The target was putative 2'-deoxynucleoside 5'-phosphate N-hydrolase 1 from Methanosarcinaceae.

Target sequence: MKVFFSGSIRGGRELLSVYQYLCTLIASLGHKVLSEHVADSELENIESLMTEQEIFARDMSLLEHSECLIAEVTIPSIGVGYEICSAVQRNMPVLCLYKAGSNVSAMIQGNPGVIVQQYSAMEDLKIILASFFQHVGQKYVDNG

Starting antibody Fv, numbered sequentially along each chain: VH: EVTLKESGPALVKPTQTLTLTCTFSGFSLSDAGSQVGWIRQPPGKALEWLANIVWFDIKLYNPSLKNRLTISKDTSKNQVVLTMTNMDPVDTATYYCARVKTNYLTVWGQGTMVTVSS VL: DIQMTQSPSSLSASVGDRVTITCLASEDIYGYLAWYQQKPGKAPKLLIYAARVLQSGVPSRFSGSGSGTDYTLTISSLQPEDFATYYCQQSDYQSMTFGGGTKVEIK

A model of the two together, with the target as the first chain:
């Protein structure tokens, strides 16, 4: 599947290594991350050559071409929230992941269009992702 | 300062297994986001990616070679080991290890020439 | 999977010339392209990542451009130390693919 991975950029980069791990796991399970820049340690340098309009247009184009969205929502981020909302309105499958003990907004926890899963250790994430893709694969049998 | 150095045999006979070691400094594979990759280059030819290893024992292989390649790490020694089975004269190349940062090869070792012949 | 076609395979140029090298991907790679320089007997050196961003310490006469499937490396005024082979590289979280290389020779 083509995946839009969403994680905090301007809300803070403390979990960048978790984003990199998630993108690598998604790929190792046979899926393609279109939003590769979200986990890129050089993102500030990349975006320094872009206007705000160009950044927005790129991210919305990648979301439009994606078949599902996977977000790490431990760090509050307006951009992540916007992307989740956009994906739900497009009827895309959405998975939101948060670190156990985090205070995650009711706008995510209470959203019936979103699958919400907490994780305690990095090892949990592979099981959660595999389960999500198996679930989505049962409903999304088109090869295309 | 990040540095990498390849070590292994200069000569391997056909059908033998090649084992190469990458010893690096200036970073650790226990550091989040760390990756090391292997690339080869036959004399006078283009670069070919072989394998990457990530800080959580996630391994990525060139699909055309995956049945012949094994990559592993020893984090305590700052080493990555590549094993390639059933060597053939066409596998004669300079073998490089490199630091991978967000899918780019930012720092390369000097390379080690491996010749496969009788 | 993704094929990278690099052209020309070689070119001859004089010091001071503007040089352009092209790289064509078999599918959209969303700007995830790097350029490397390799001098004879040396390891490759990263010049440009994410299609347009210069690696630290790379002279400003090097520039990258392109989008979608079509990418270009430009040397605005060729210097004696720029005679080398140049490789493009695409990668994602699954694999890495290099172009065939472009040898830049003195005319």
């Amino acid at each position: 599947m083509k995946v839009f991975f969403s994680g905090s950029i301007r809300g803070g980069r403390e979990l960048l290594s978790v984003y990199q791990y998630l993108c690598t796991l998604i790929a190792s399970l046979g899926h393609k991350v279109l939003s590769e820049h979200v986990a890129d340690s050089e993102l500030e340098n990349i975006e320094s050559l872009m206007t705000e309009q160009e950044i927005f247009a790129r991210d919305m184009s990648l979301l439009e071409h994606s078949e599902c969205l996977i977000a790490e929502v431990t760090i509050p981020s307006i951009g992540v929230g916007y992307e989740i909302c956009s994906a739900v309105q497009r009827n895309m499958p959405v998975l939101c992941l948060y670190k156990a003990g985090s205070n995650v907004s009711a706008m995510i926890q209470g959203n019936p269009g979103v699958i919400v899963q907490q994780y305690s250790a990095m090892e949990d994430l592979k099981i959660i992702l595999a389960s999500f893709f198996q679930h989505v694969g049962q409903k999304y049998v088109d090869n295309g | 300062e990040v540095t990498l150095k390849e070590s292994g045999p200069a000569l391997v006979k056909p059908t033998q297994t090649l084992t190469l070691t990458c010893t690096f400094s200036g970073f650790s594979l226990s550091d989040a986001g760390s990756q090391v990759g292997w690339i080869r280059q036959p004399p006078g030819k283009a670069l070919e990616w072989l394998a990457n290893i990530v800080w959580f024992d996630i391994k990525l292989y060139n699909p055309s070679l995956k049945n012949r390649l094994t990559i592993s790490k020893d984090t305590s020694k700052n080493q990555v080991v590549l094993t390639m089975t059933n060597m053939d004269p066409v596998d004669t190349a300079t073998y490089y290890c490199a630091r991978v940062k967000t899918n780019y090869l930012t720092v390369w070792g000097q390379g080690t020439m491996v010749t496969v012949s009788s | 999977d993704i094929q990278m076609t690099q052209s020309p395979s070689s070119l001859s140029a004089s010091v001071g010339d503007r040089v352009t090298i092209t790289c064509l991907a078999s599918e959209d790679i969303y700007g995830y392209l790097a350029w490397y320089q390799q001098k004879p007997g040396k390891a490759p050196k990263l010049l440009i990542y994410a299609a347009r961003v210069l690696q630290s310490g790379v002279p400003s006469r090097f520039s990258g451009s392109g989008s979608g499937t079509d990418y270009t490396l430009t040397i605005s005024s060729l210097q004696p130390e720029d005679f080398a082979t140049y490789y493009c590289q695409q990668s994602d979280y699954q694999s890495m693919t290099f172009g065939g290389g472009t040898k830049v020779e003195i005319k």

All structures and effects on binding were computational predictions, not measurements.

The first mutant carried VL Y32R, replacing a CDR-L1 tyrosine that lay against target Glu36 and His37 and hydrogen-bonded to the His37 backbone. With this substitution, the binder was predicted to underperform the start, which remained the working design. The arginine could not be placed reliably; a flat ring probably suited this surface better than a flexible cation.

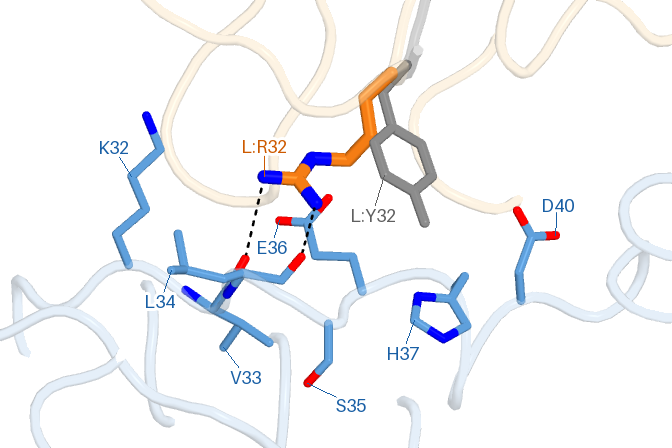
VL Y32R near target Glu36 and His37, with the old side chain gray, the new one orange and target residues blue. These views use one predicted model apiece and draw its polar contacts as dashes; the discussion ignores those that don't recur across predictions.

VL Y49R changed a framework tyrosine that hydrogen-bonded to target Glu42 and Asn45. Predicted affinity was maintained, and the tyrosine stayed. Arginine formed salt bridges with target Asp40 and Glu42, but VH Lys101 lost its own bridge to Glu42, so gain and loss may have cancelled.

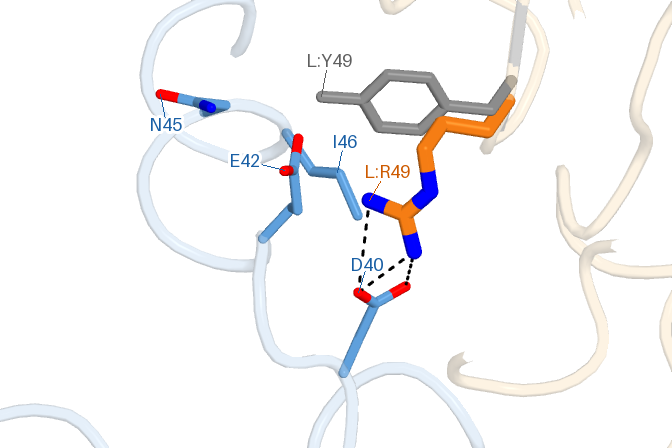
VL Y49R with target Asp40, Glu42 and Asn45.

VH A32V enlarged a CDR-H1 alanine touching target Ser17. The computed verdict was essentially unchanged binding, and the mutant was set aside. Valine met the same serine, its extra bulk apparently adding little.

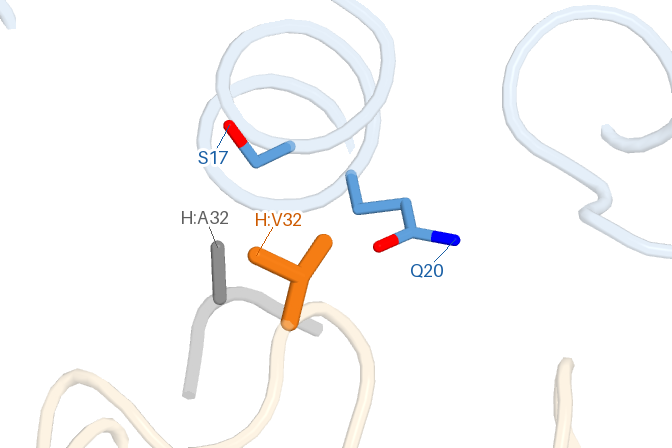
VH A32V with target Ser17 and Gln20.

VH W55L removed a CDR-H2 tryptophan that covered target Ser17, Gln20 and Tyr21. This mutant was modelled to grip about as well as the working design and was not kept. Leucine reached only Ser17, though a new hydrogen bond from the VH Gly33 backbone to target Gln20 may have compensated.

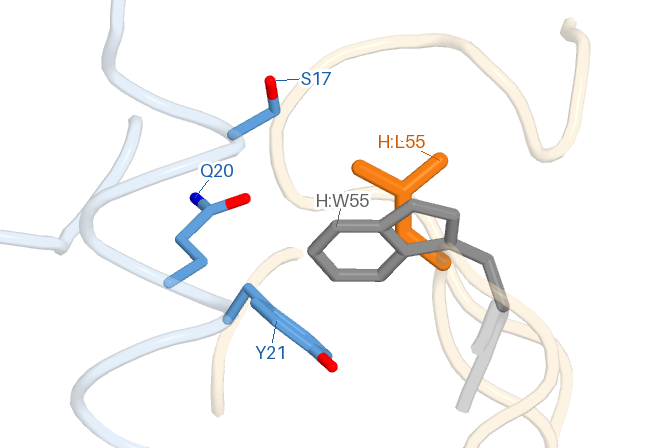
VH W55L with target Ser17, Gln20 and Tyr21.

VH F56H altered the neighbouring phenylalanine, which rested on target Tyr21 and Met122. The complex was predicted to form more readily, and this became the working design. Histidine kept both contacts, while VH Leu60, VL Tyr93 and VL Gln94 gained others, although Tyr93 lost a hydrogen bond. The smaller, more polar ring may have let the Fv settle differently.

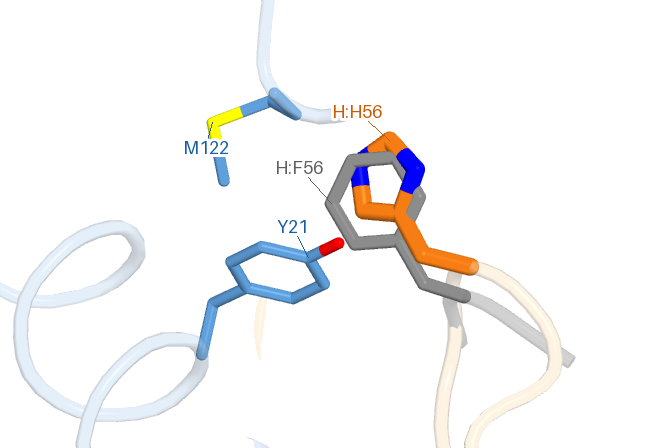
VH F56H with target Tyr21 and Met122.

The next mutant combined VH L60P with VL Y30E/V53I. VH Leu60 had touched target Thr24, Ala27 and Ser28; VL Tyr30, target Leu34 and Leu62; and VL Val53, target Asn45, Ile46 and Leu49. The combination was predicted to fall far short of the working design and was dropped. No reliable bound arrangement emerged. Proline could have distorted CDR-H2, or glutamate could have been a poor partner for the leucines, but the effects were not separable.

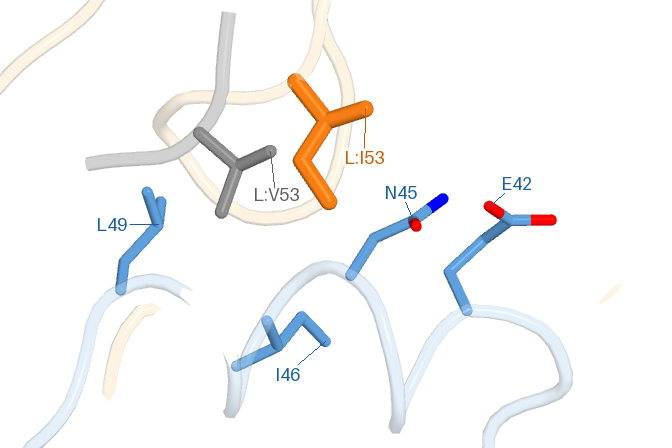
VL V53I with target Asn45, Ile46 and Leu49.

VL Y30D alone replaced the CDR-L1 tyrosine lying on target Leu34 and Leu62. Predicted affinity decreased sharply, so tyrosine was retained. The aspartate had no dependable modelled position. Trading a ring for a charge beside two leucines was probably costly, which would also fit the preceding mutant.

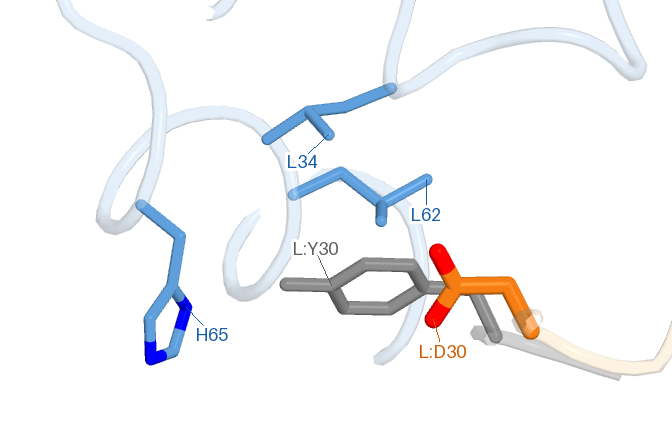
VL Y30D with target Leu34, Leu62 and His65.

VL Y93V shortened a CDR-L3 tyrosine that contacted target Cys23, Thr24, Val33 and Glu36. The computed verdict was reduced binding, and the working design stood. Valine touched only target Ala27, and the salt bridge from VL Glu27 to target Lys32 disappeared. The side chain seemed too short to span the patch.

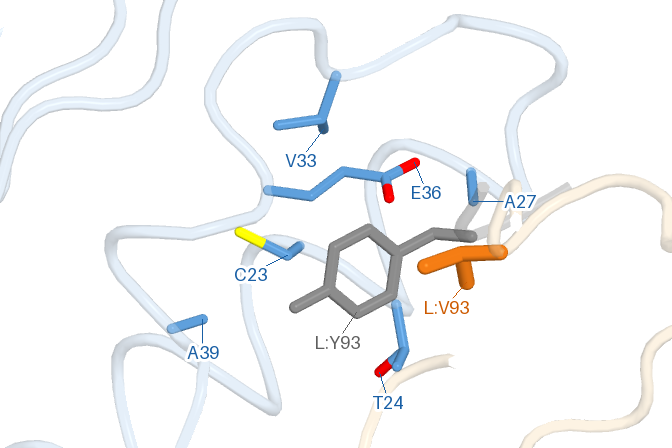
VL Y93V with target Cys23, Thr24, Ala27, Val33 and Glu36.

VH L60F exchanged the CDR-H2 leucine that sat on target Thr24, Ala27 and Ser28. This binder was predicted to grip far better, and the substitution joined VH F56H in the working design. Phenylalanine lay over Ala27 and Ser28, while VL Tyr93 also reached that alanine and VL Gln94 hydrogen-bonded to its backbone. A broad ring may have seated both chains better on this helix, though other contacts were lost and the size of the gain was not fully explained.

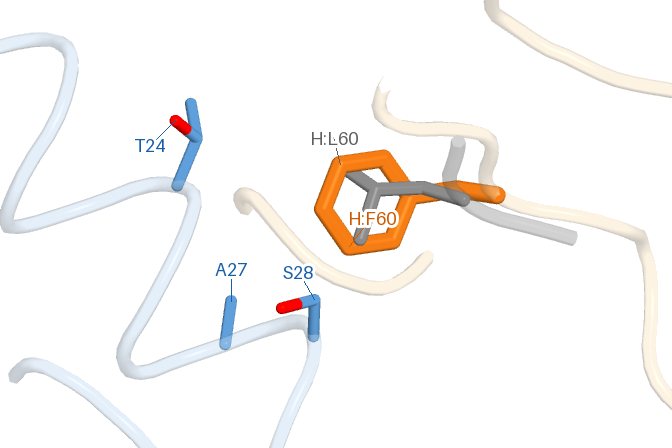
VH L60F with target Thr24, Ala27 and Ser28.

VL Y32W replaced a tyrosine that by then hydrogen-bonded to the target backbone at Leu34, Glu36 and His37, and to the His37 side chain. The complex was expected to form less readily, and the mutant was discarded. Tryptophan still leaned on Glu36 but made none of those bonds. Together with the arginine result, this suggested that the site preferred a ring tipped with a hydroxyl.

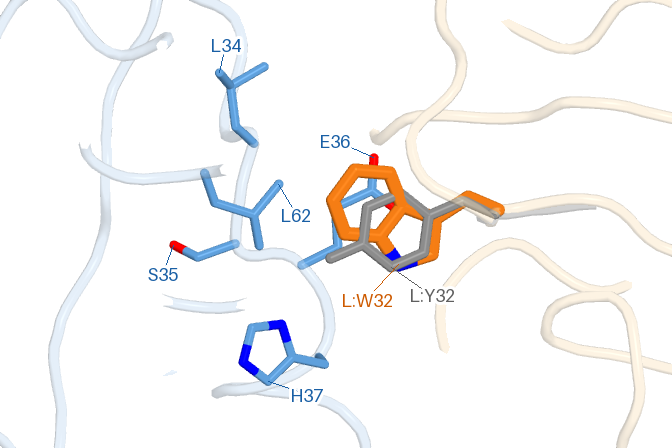
VL Y32W with target Leu34, Glu36 and His37.

VH T106D changed a CDR-H3 threonine with no persistent target contact. The mutant was predicted to track the working design closely and was not adopted. Aspartate also stayed off the target, which probably explained the indifference despite some shifted contacts elsewhere.

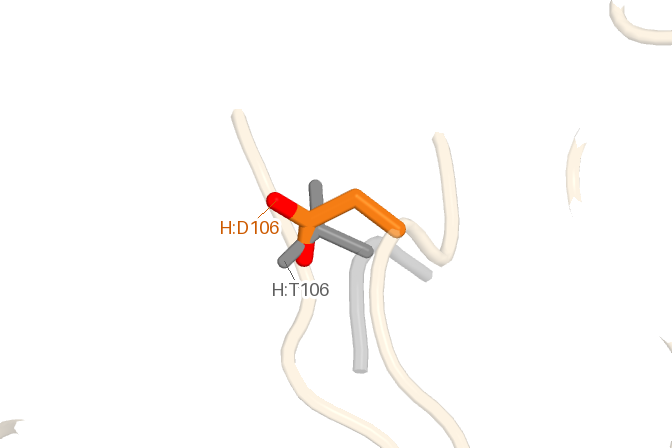
VH T106D, with no target residue near enough to draw.

VH N103F replaced a CDR-H3 asparagine that only grazed target Glu36. Computed affinity decreased, so asparagine stayed. Phenylalanine pressed against target Glu36 and Asp40, and VH Thr102 lost its hydrogen bond to Asp40. The ring probably covered carboxylates without offering them a polar partner.

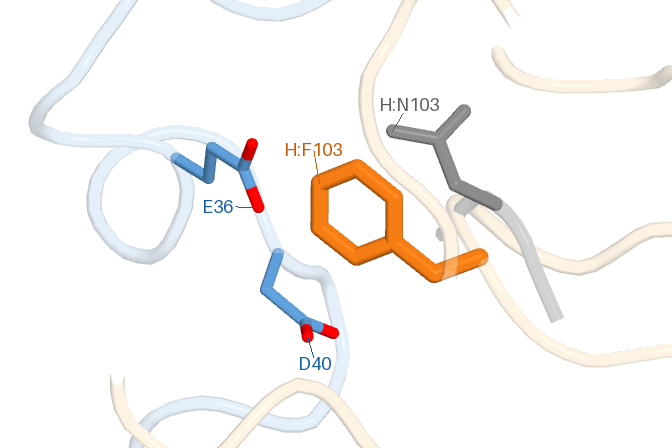
VH N103F with target Glu36 and Asp40.

VH V54L lengthened a CDR-H2 valine in contact with target Thr24. The prediction was for much the same binding, leaving the working design as it was. Leucine met the same threonine, suggesting that either aliphatic side chain sufficed.

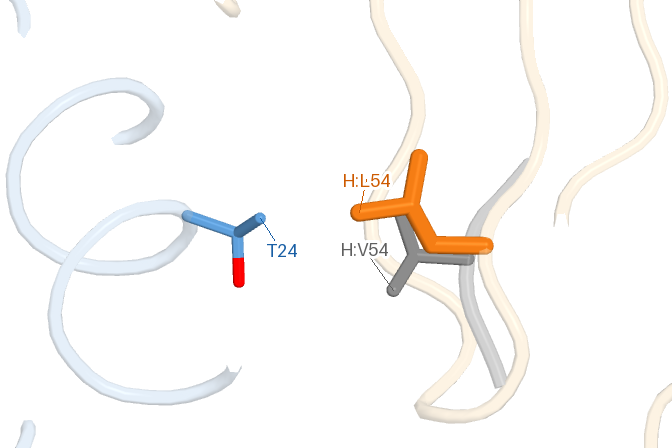
VH V54L with target Thr24.

VL Y49E replaced the framework tyrosine bonded to target Glu42 and Asn45. The modelled grip was worse, and the substitution was left out. Glutamate lost those bonds and sat near target Asp40. Charge repulsion was a likely cause, since arginine had been tolerated here.

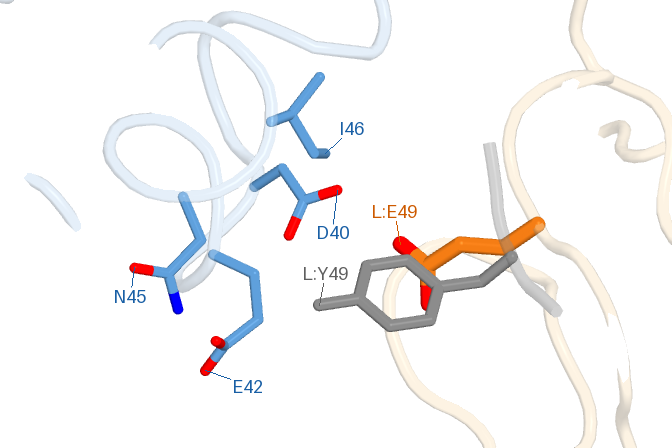
VL Y49E with target Asp40, Glu42 and Asn45.

VH A32S added a hydroxyl to the alanine beside target Ser17. The complex was predicted to form about as readily, and alanine was kept. Serine preserved that contact and hydrogen-bonded to target Gln20, perhaps merely replacing a bond to water.

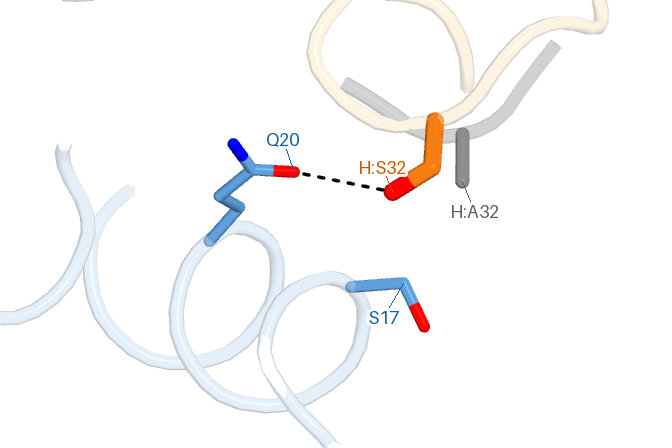
VH A32S with target Ser17 and Gln20.

Another mutant joined VH Y104R with VL A50Y/S91G. VH Tyr104 had only brushed target Asp40, VL Ala50 had touched target Ile46, and VL Ser91 had scarcely reached target Glu36. With all three substitutions, the binder was predicted to outbind the working design, and it took that place. The CDR-H3 arginine formed a salt bridge with Asp40, and the CDR-L2 tyrosine lay against target His37, Asp40 and Ile46, hydrogen-bonding to Asp40. The glycine remained marginal. Better pairing with the aspartate plausibly helped, but no substitution was tested alone.

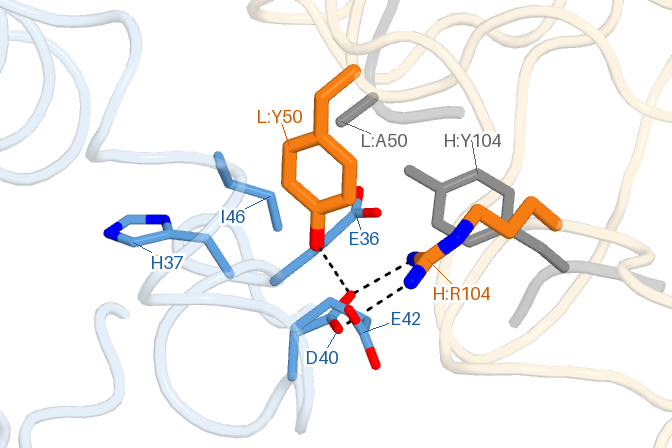
VL A50Y and VH Y104R with target His37, Asp40 and Ile46.

The best design overall carried VH F56H/L60F/Y104R and VL A50Y/S91G, and was predicted to bind far better than the start.

Final sequence: VH: EVTLKESGPALVKPTQTLTLTCTFSGFSLSDAGSQVGWIRQPPGKALEWLANIVWHDIKFYNPSLKNRLTISKDTSKNQVVLTMTNMDPVDTATYYCARVKTNRLTVWGQGTMVTVSS VL: DIQMTQSPSSLSASVGDRVTITCLASEDIYGYLAWYQQKPGKAPKLLIYYARVLQSGVPSRFSGSGSGTDYTLTISSLQPEDFATYYCQQGDYQSMTFGGGTKVEIK

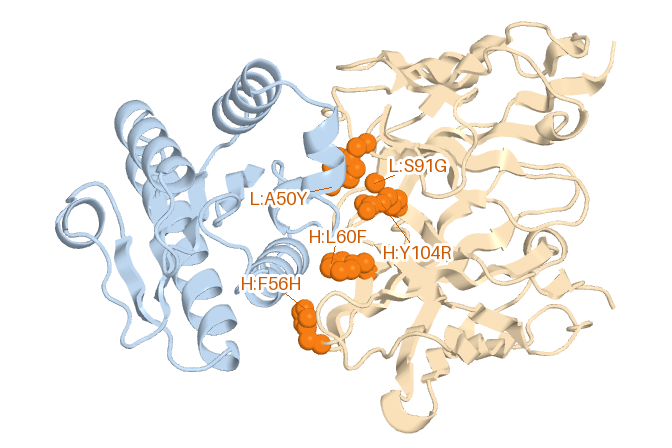
The whole final complex, with the target pale blue, the binder pale orange and side chains differing from the start as orange spheres.

Along the target helix bearing Tyr21 to Ser28, the predictions favored rings: histidine at VH 56, tyrosine at VL 93 and especially phenylalanine at VH 60. They also favored tyrosine at VL 30 to cover target Leu34 and Leu62, and at VL 32 to hydrogen-bond to the backbone around target Glu36. The acidic stretch of target Glu36, Asp40 and Glu42 was best served by cations and hydrogen-bond donors, namely VH Lys101, Thr102 and Asn103, plus VH Arg104 and VL Tyr50, the latter two supported only as a set with VL Gly91. VH 32, 54, 55 and 106 tolerated the substitutions tried without predicted gain. The predictions argued against acidic side chains at VL 30 or 49, arginine or tryptophan at VL 32, a short side chain at VL 93, and a nonpolar ring at VH 103.